# Side-chain changes in a helical minibinder against a Bacteroides CoA-binding protein

A surface made largely of loops, with charged side chains, exposed backbone and a few nonpolar groups side by side, poses a problem of balance: a binder must pay for the water it displaces with well-placed polar partners or close packing. Here the surface belonged to a CoA-binding protein from Bacteroides sp., and the 67-residue minibinder met it with two helices.

Target sequence: MGKMLVLGAAENPDRYSCKAVKALDRNSYDVVAVGFRPGFIKHIEILDGMPELEDVDTVLLYMGEKKQTEFYDYIIGLKPRRVIFNPGAENPELLEILKKKGIQVVKDCALIMINTDSF

Starting binder sequence: SLQERAVMLEDIHILLMLAIRALRRSGDGGARRIIRILEEEREMAKEMLDQTDDEIEEEEAAEEQNQ

Co-folded model of the target and the binder:
């Protein structure tokens, strides 16, 4: 299965992006974490910038809509099957762009989806 | 702290999302006003969370420059 890219990953274990990275890893997904501050979530390094990635199935957004604007081309270029707008990352503009490009869009909490077997 | 505020706002935003979903799923047309109120509060929580995260990033950037 392709990679699960968490955009907006934080090291703070009380934040949902951190919990999502842990849940994805625990469920044997190939997770890549990208965020704004360096760190580690267990053994997974939080990468900076826009790393070149292949075979990305799902992008999980955990950053506000203003921060998303510089990532539009990056996300589109990854050609994911699916993008999940987690709570706090709602972005009608990017959602419409992705829909027009045939990318599946989901507005939901990925952690809840994982824990309820609907991911 | 800013970190504690961000965690609480994220939790509140998610709880509001769940409450709105439950009310919509109920099919009760009388809940329309309550849903609108909760949606407004949810948008406010999102704005406050974005601002809090921006403040955290500014604080962290300042700390890195002050070696």
């Amino acid at each position: 299965m392709g990679k699960m890219l968490v955009l907006g990953a934080a090291e703070n274990p009380d934040r949902y992006s951190c919990k999502a990275v842990k849940a994805l890893d625990r469920n044997s997904y190939d997770v890549v974490a990208v965020g704004f501050r360096p760190g580690f979530i267990k053994h997974i390094e939080i990468l900076d910038g826009m790393p070149e990635l292949e075979d990305v199935d799902t992008v999980l957004l955990y950053m506000g809509e203003k921060k998303q604007t510089e990532f539009y081309d990056y996300i589109i270029g990854l050609k994911p099957r699916r993008v999940i707008f987690n709570p706090g990352a709602e972005n009608p503009e990017l959602l419409e762009i992705l829909k027009k490009k045939g990318i599946q869009v989901v507005k939901d909490c990925a952690l809840i989806m994982i824990n309820t077997d609907s991911f | 702290s800013l970190q504690e505020r961000a965690v609480m706002l994220e939790d509140i935003h998610i709880l509001l999302m769940l409450a709105i979903r439950a009310l919509r799923r109920s099919g009760d047309g009388g809940a329309r006003r309550i849903i609108r109120i909760l949606e407004e509060e949810r948008e406010m929580a999102k704005e406050m969370l974005d601002q809090t995260d921006d403040e955290i990033e500014e604080e962290e950037a300042a700390e890195e420059q002050n070696q």

All complexes were modeled, and every binding outcome was a prediction drawn from them rather than a measurement. Mutated residues belong to the binder and their contact partners to the target.

## 1. D53N

Asp53, in helix 2, formed a salt bridge with target Arg15. The D53N variant was predicted to bind about as well as the starting design, which remained the running best. Asn53 hydrogen-bonded to Arg15, suggesting that a neutral polar partner sufficed.

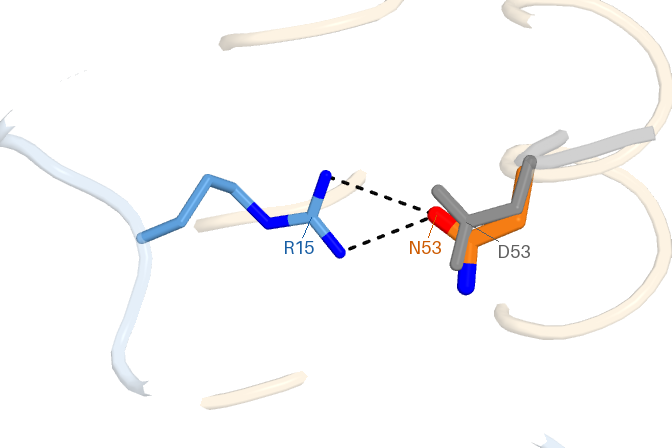
D53N beside target Arg15, with the old side chain gray, the new one orange and target residues blue. These views use one predicted model apiece and draw its polar contacts as dashes; some don't hold up in repeat predictions, and the text doesn't count them.

## 2. K46H

Lys46, in helix 2, paired with target Glu65, packed against Gly88 and hydrogen-bonded to the Glu90 backbone. Introducing K46H decreased the predicted affinity, and it was dropped. His46 contacted only Gly88, probably lacking the reach and charge to span all three partners.

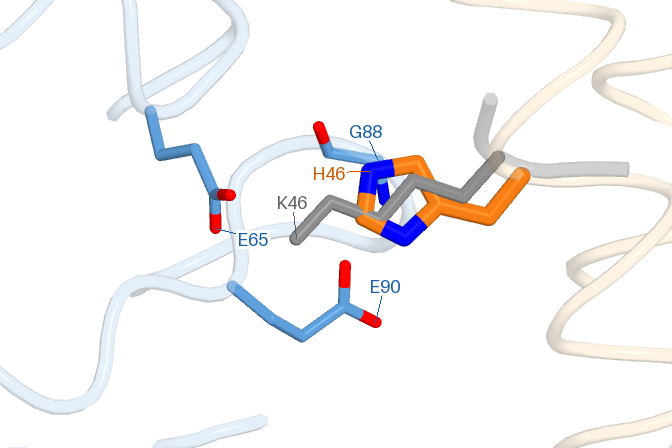
K46H with target Glu65, Gly88 and Glu90.

## 3. I14V

Ile14, in helix 1, rested against target Tyr16 and Pro87. The model suggested that I14V tightened binding, and this became the running best. Val14 kept both partners, so the contacts did not explain the gain; the smaller side chain may have fitted more easily.

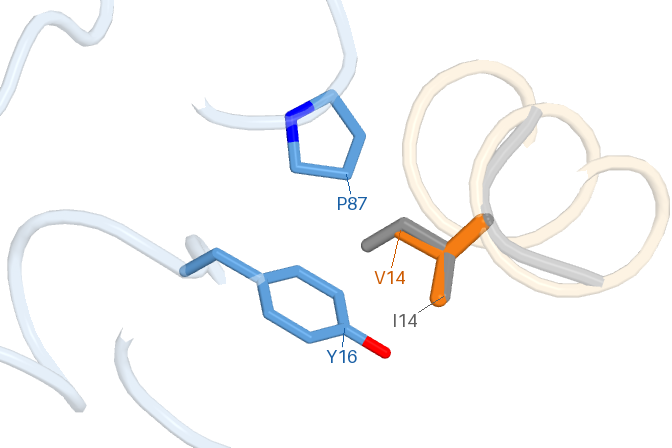
I14V with target Tyr16 and Pro87.

## 4. M17V

Met17, in helix 1, lay against target Pro87. The M17V variant was predicted to bind worse than the running best and was set aside. Val17 still touched Pro87, although binder Lys46 lost its packing against target Gly88. A short, β-branched residue may have suited this helical position poorly.

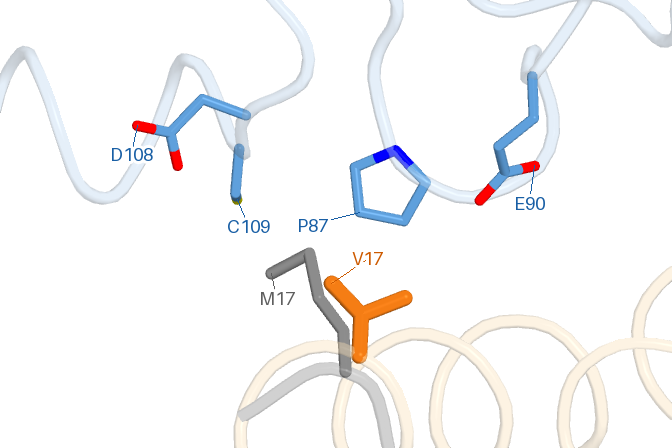
M17V with target Pro87, Glu90, Asp108 and Cys109.

## 5. R42K

Arg42, in helix 2, made a salt bridge with target Glu90. Introducing R42K left the computed affinity essentially unchanged, and arginine stayed. Lys42 formed the same bridge, so either cation appeared to serve.

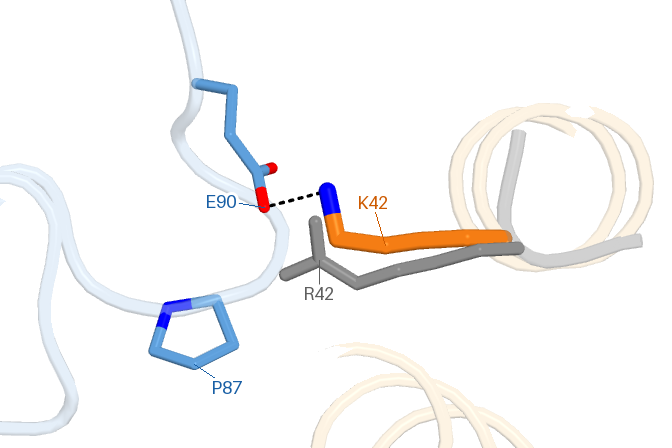
R42K with target Pro87 and Glu90.

## 6. R21M and E60R

Arg21, in helix 1, hydrogen-bonded to the target Lys107 backbone and paired with Asp108, while Glu60, in helix 2, packed and paired with Arg37. The model suggested that R21M with E60R greatly loosened binding, and both were discarded. Met21 only grazed Asp108, and Arg60 set a positive charge against Arg37. Lost salt bridges and repulsion were plausible causes, but neither mutation was tested alone.

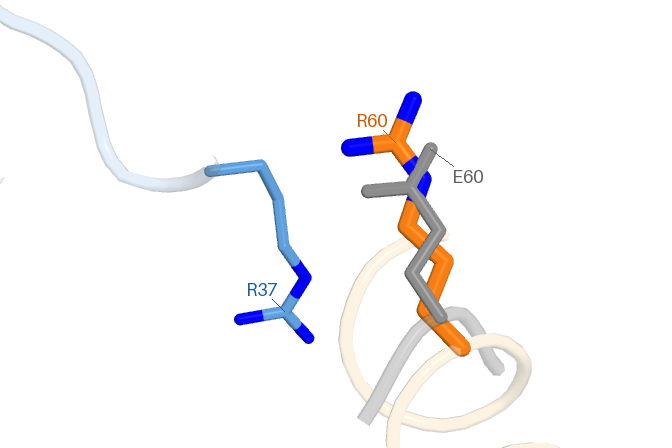
E60R beside target Arg37.

## 7. D50E and E57L

In helix 2, Asp50 scarcely reached target Gly64 and Gly88, while Glu57 lay against Phe36 and paired with Lys67. The D50E/E57L variant was predicted to bind better and became the running best.

Glu50 packed against Gly64 and Lys66 and hydrogen-bonded to the backbones of Lys66 and Lys67. Leu57 gave up the salt bridge but packed against both Phe36 and Arg37. An extra methylene probably brought the carboxylate within reach of the backbone, and leucine may have suited the aromatic ring, but their contributions could not be separated.

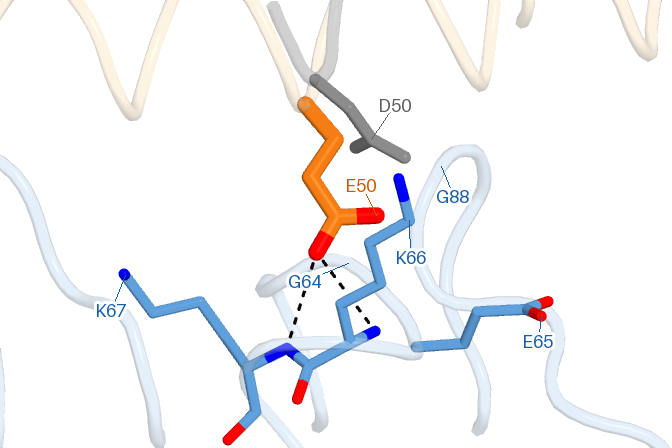
D50E with target Gly64, Glu65, Lys66, Lys67 and Gly88.

## 8. E10M

Glu10, in helix 1, paired with target Arg15, packed against Tyr16 and hydrogen-bonded to its backbone. Introducing E10M sharply decreased the predicted affinity, so it was not kept. Met10 touched Tyr16 and Pro87 but made neither polar interaction, and binder Val7 and Leu18 also lost packing contacts. Nonpolar contact apparently could not replace the carboxylate.

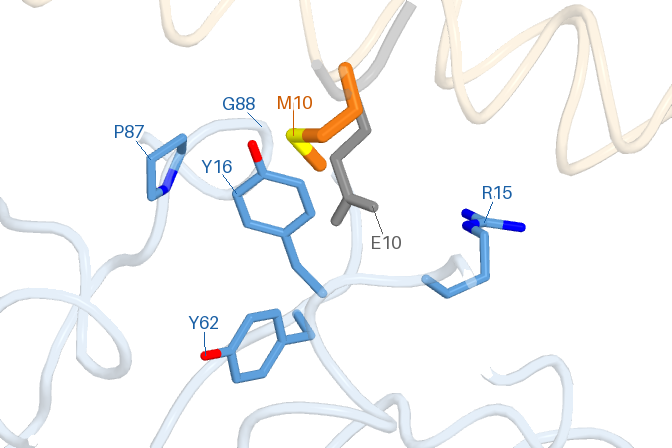
E10M with target Arg15, Tyr16, Tyr62, Pro87 and Gly88.

## 9. D54N

Asp54, in helix 2, formed a salt bridge with target Lys67. The model suggested that D54N made little difference to binding, and the running best stood. Asn54 hardly touched Lys67, while binder Glu50 gained a hydrogen bond to the target Glu65 backbone. The bridge was either minor or compensated.

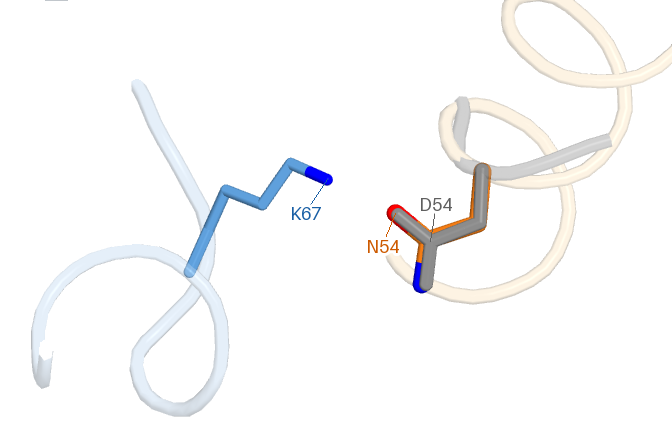
D54N beside target Lys67.

## 10. E50R

Glu50 packed against target Gly64 and Lys66 and bonded to the Lys66 and Lys67 backbones. The E50R variant was predicted to bind far worse and was abandoned. Arg50 lost those contacts and brought its charge close to Lys66. Arginine probably both repelled the lysine and failed to accept the backbone hydrogen bonds.

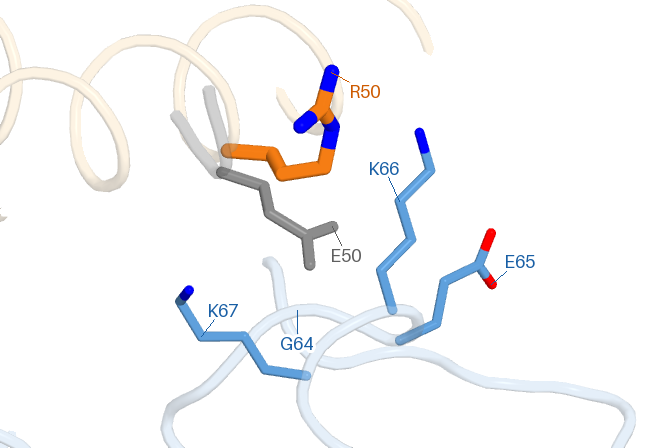
E50R with target Gly64, Glu65, Lys66 and Lys67.

## 11. L18I

Leu18, in helix 1, packed against target Ile112. Introducing L18I left the predicted affinity about the same, and leucine was retained. Ile18 kept the contact, which seemed to tolerate either branching pattern.

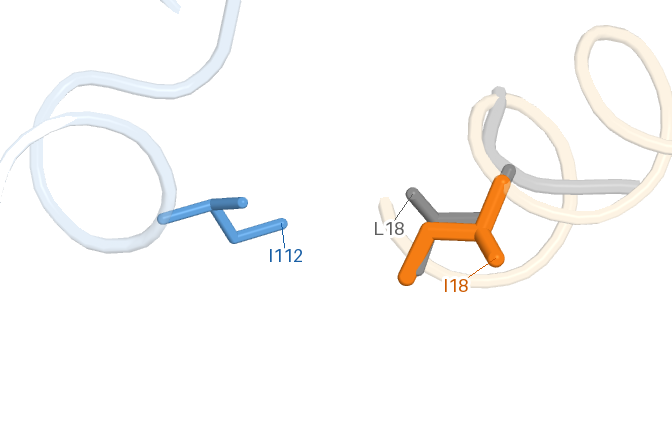
L18I beside target Ile112.

## 12. L49I and D53P

In helix 2, Leu49 brushed target Arg15 and Gly88, and Asp53 paired with Arg15. The model suggested that L49I with D53P loosened binding severely, and neither was carried forward. Neither new residue held a steady target contact, and binder Glu50 lost its contacts with target Lys66. Since D53N had been tolerated, helix distortion by proline seemed likelier than lost charge alone, although L49I may have contributed.

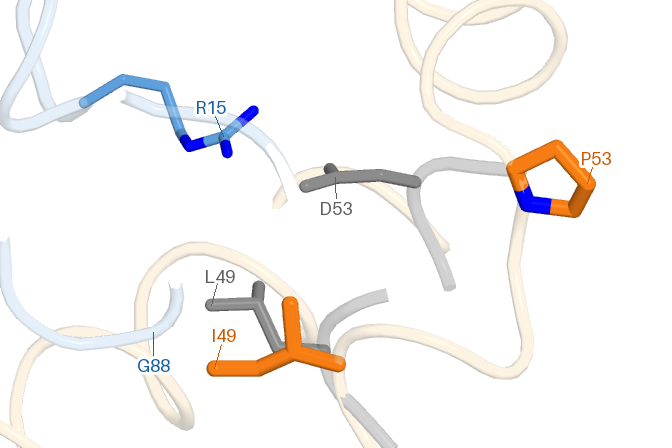
L49I and D53P with target Arg15 and Gly88.

## 13. E10N

Glu10 engaged target Arg15 through its charge and Tyr16 through packing and a backbone hydrogen bond. The E10N variant was predicted to bind worse, so glutamate stayed. Asn10 kept the Tyr16 contacts but offered Arg15 only a hydrogen bond, and binder His13 and Arg42 lost their polar links to target Glu90. The penalty was smaller than with methionine, suggesting that both hydrogen bonding and charge mattered.

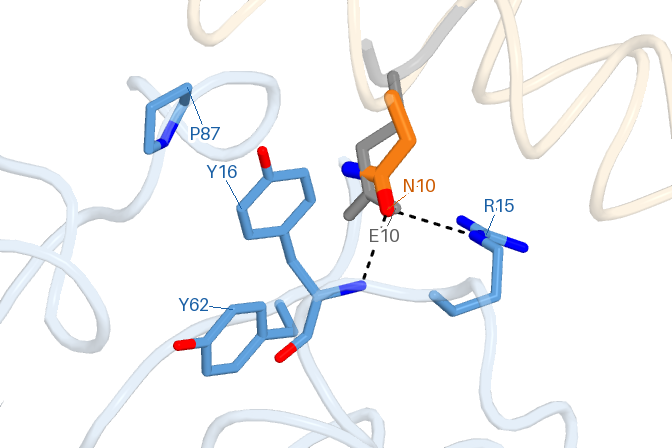
E10N with target Arg15, Tyr16, Tyr62 and Pro87.

## 14. M17L

Met17 sat against target Pro87. Introducing M17L left the computed affinity roughly unchanged, and methionine remained. Leu17 made only glancing contact with Pro87, whereas valine had kept that contact and fared worse. Side-chain shape or helix preference therefore seemed to matter more than the contact itself.

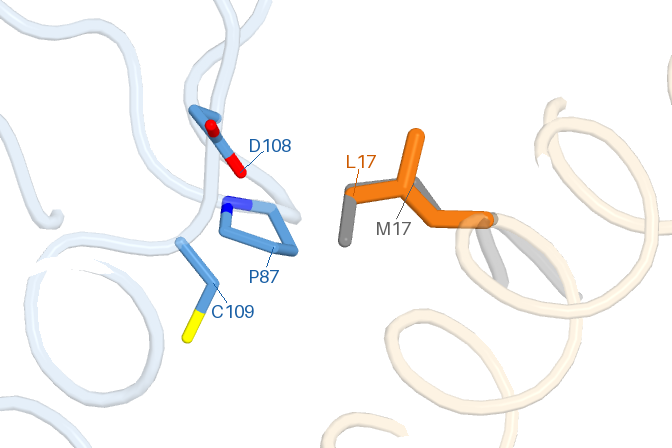
M17L with target Pro87, Asp108 and Cys109.

## 15. H13L

His13, in helix 1, packed against target Pro87 and Gly88 and hydrogen-bonded to Glu90 and the Gly88 backbone. The model suggested that H13L tightened binding, making it the running best. Leu13 touched only Pro87, and binder Arg42 lost its bridge to Glu90. Meanwhile binder Asp11 gained a hydrogen bond to target Tyr16, and Met17 reached Asp108. Nonpolar packing on the proline ring may have outweighed hydrogen bonds that competed with water.

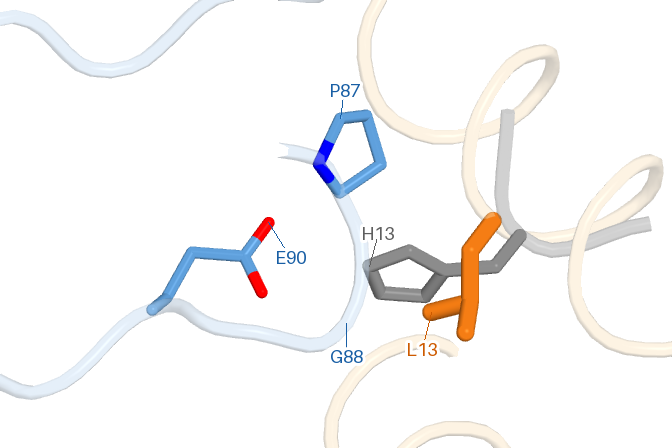
H13L with target Pro87, Gly88 and Glu90.

## 16. I34A

Ile34, in helix 2, had no persistent target contact. The I34A variant was predicted to bind about as well as the running best and was not adopted. Ala34 made none either, consistent with a position outside the interface.

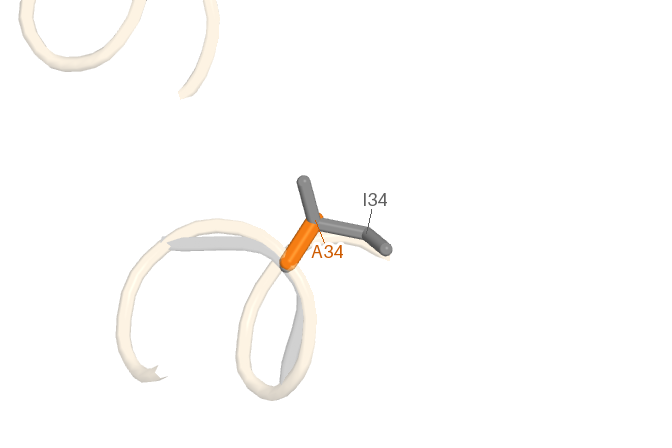
I34A, with no target residue near enough to draw.

## The final design

The best design overall carried H13L, I14V, D50E and E57L. It was predicted to bind far better than the start, with a confidently modeled interface.

Final binder sequence: SLQERAVMLEDILVLLMLAIRALRRSGDGGARRIIRILEEEREMAKEMLEQTDDEILEEEAAEEQNQ

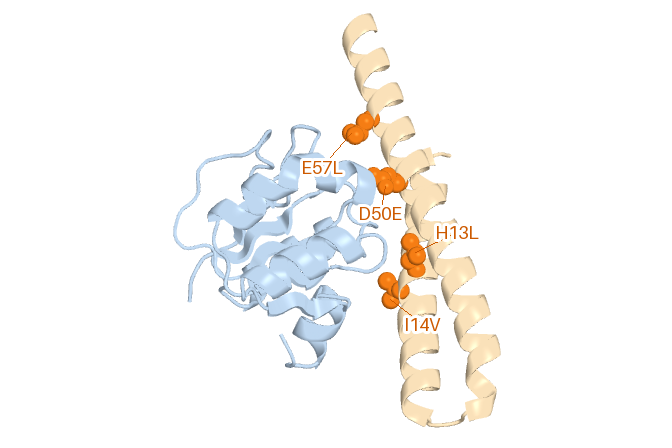
The final complex, with the target pale blue, the binder pale orange and the changed side chains as orange spheres.

## What the target wanted from a binder

On helix 1, the predictions favored Glu10 against target Arg15 and Tyr16, followed by a nonpolar face: Leu13 on Pro87, a compact Val14 on Tyr16 and Pro87, methionine or leucine at 17, and leucine or isoleucine at 18 against Ile112.

On helix 2, they favored a long, cationic Lys46 reaching target Glu65 and Glu90, and Glu50 at the Lys66 and Lys67 backbone together with Leu57 on Phe36 and Arg37. Positions 53 and 54 tolerated asparagine, and 42 tolerated lysine.

The predictions disfavored replacing Glu10 with a neutral residue, shortening Lys46 to histidine, placing valine at 17 and pointing arginine at target Lys66. Evidence from paired mutations only also argued for keeping binder Arg21 by target Asp108 and Glu60 by Arg37, and for avoiding proline within helix 2.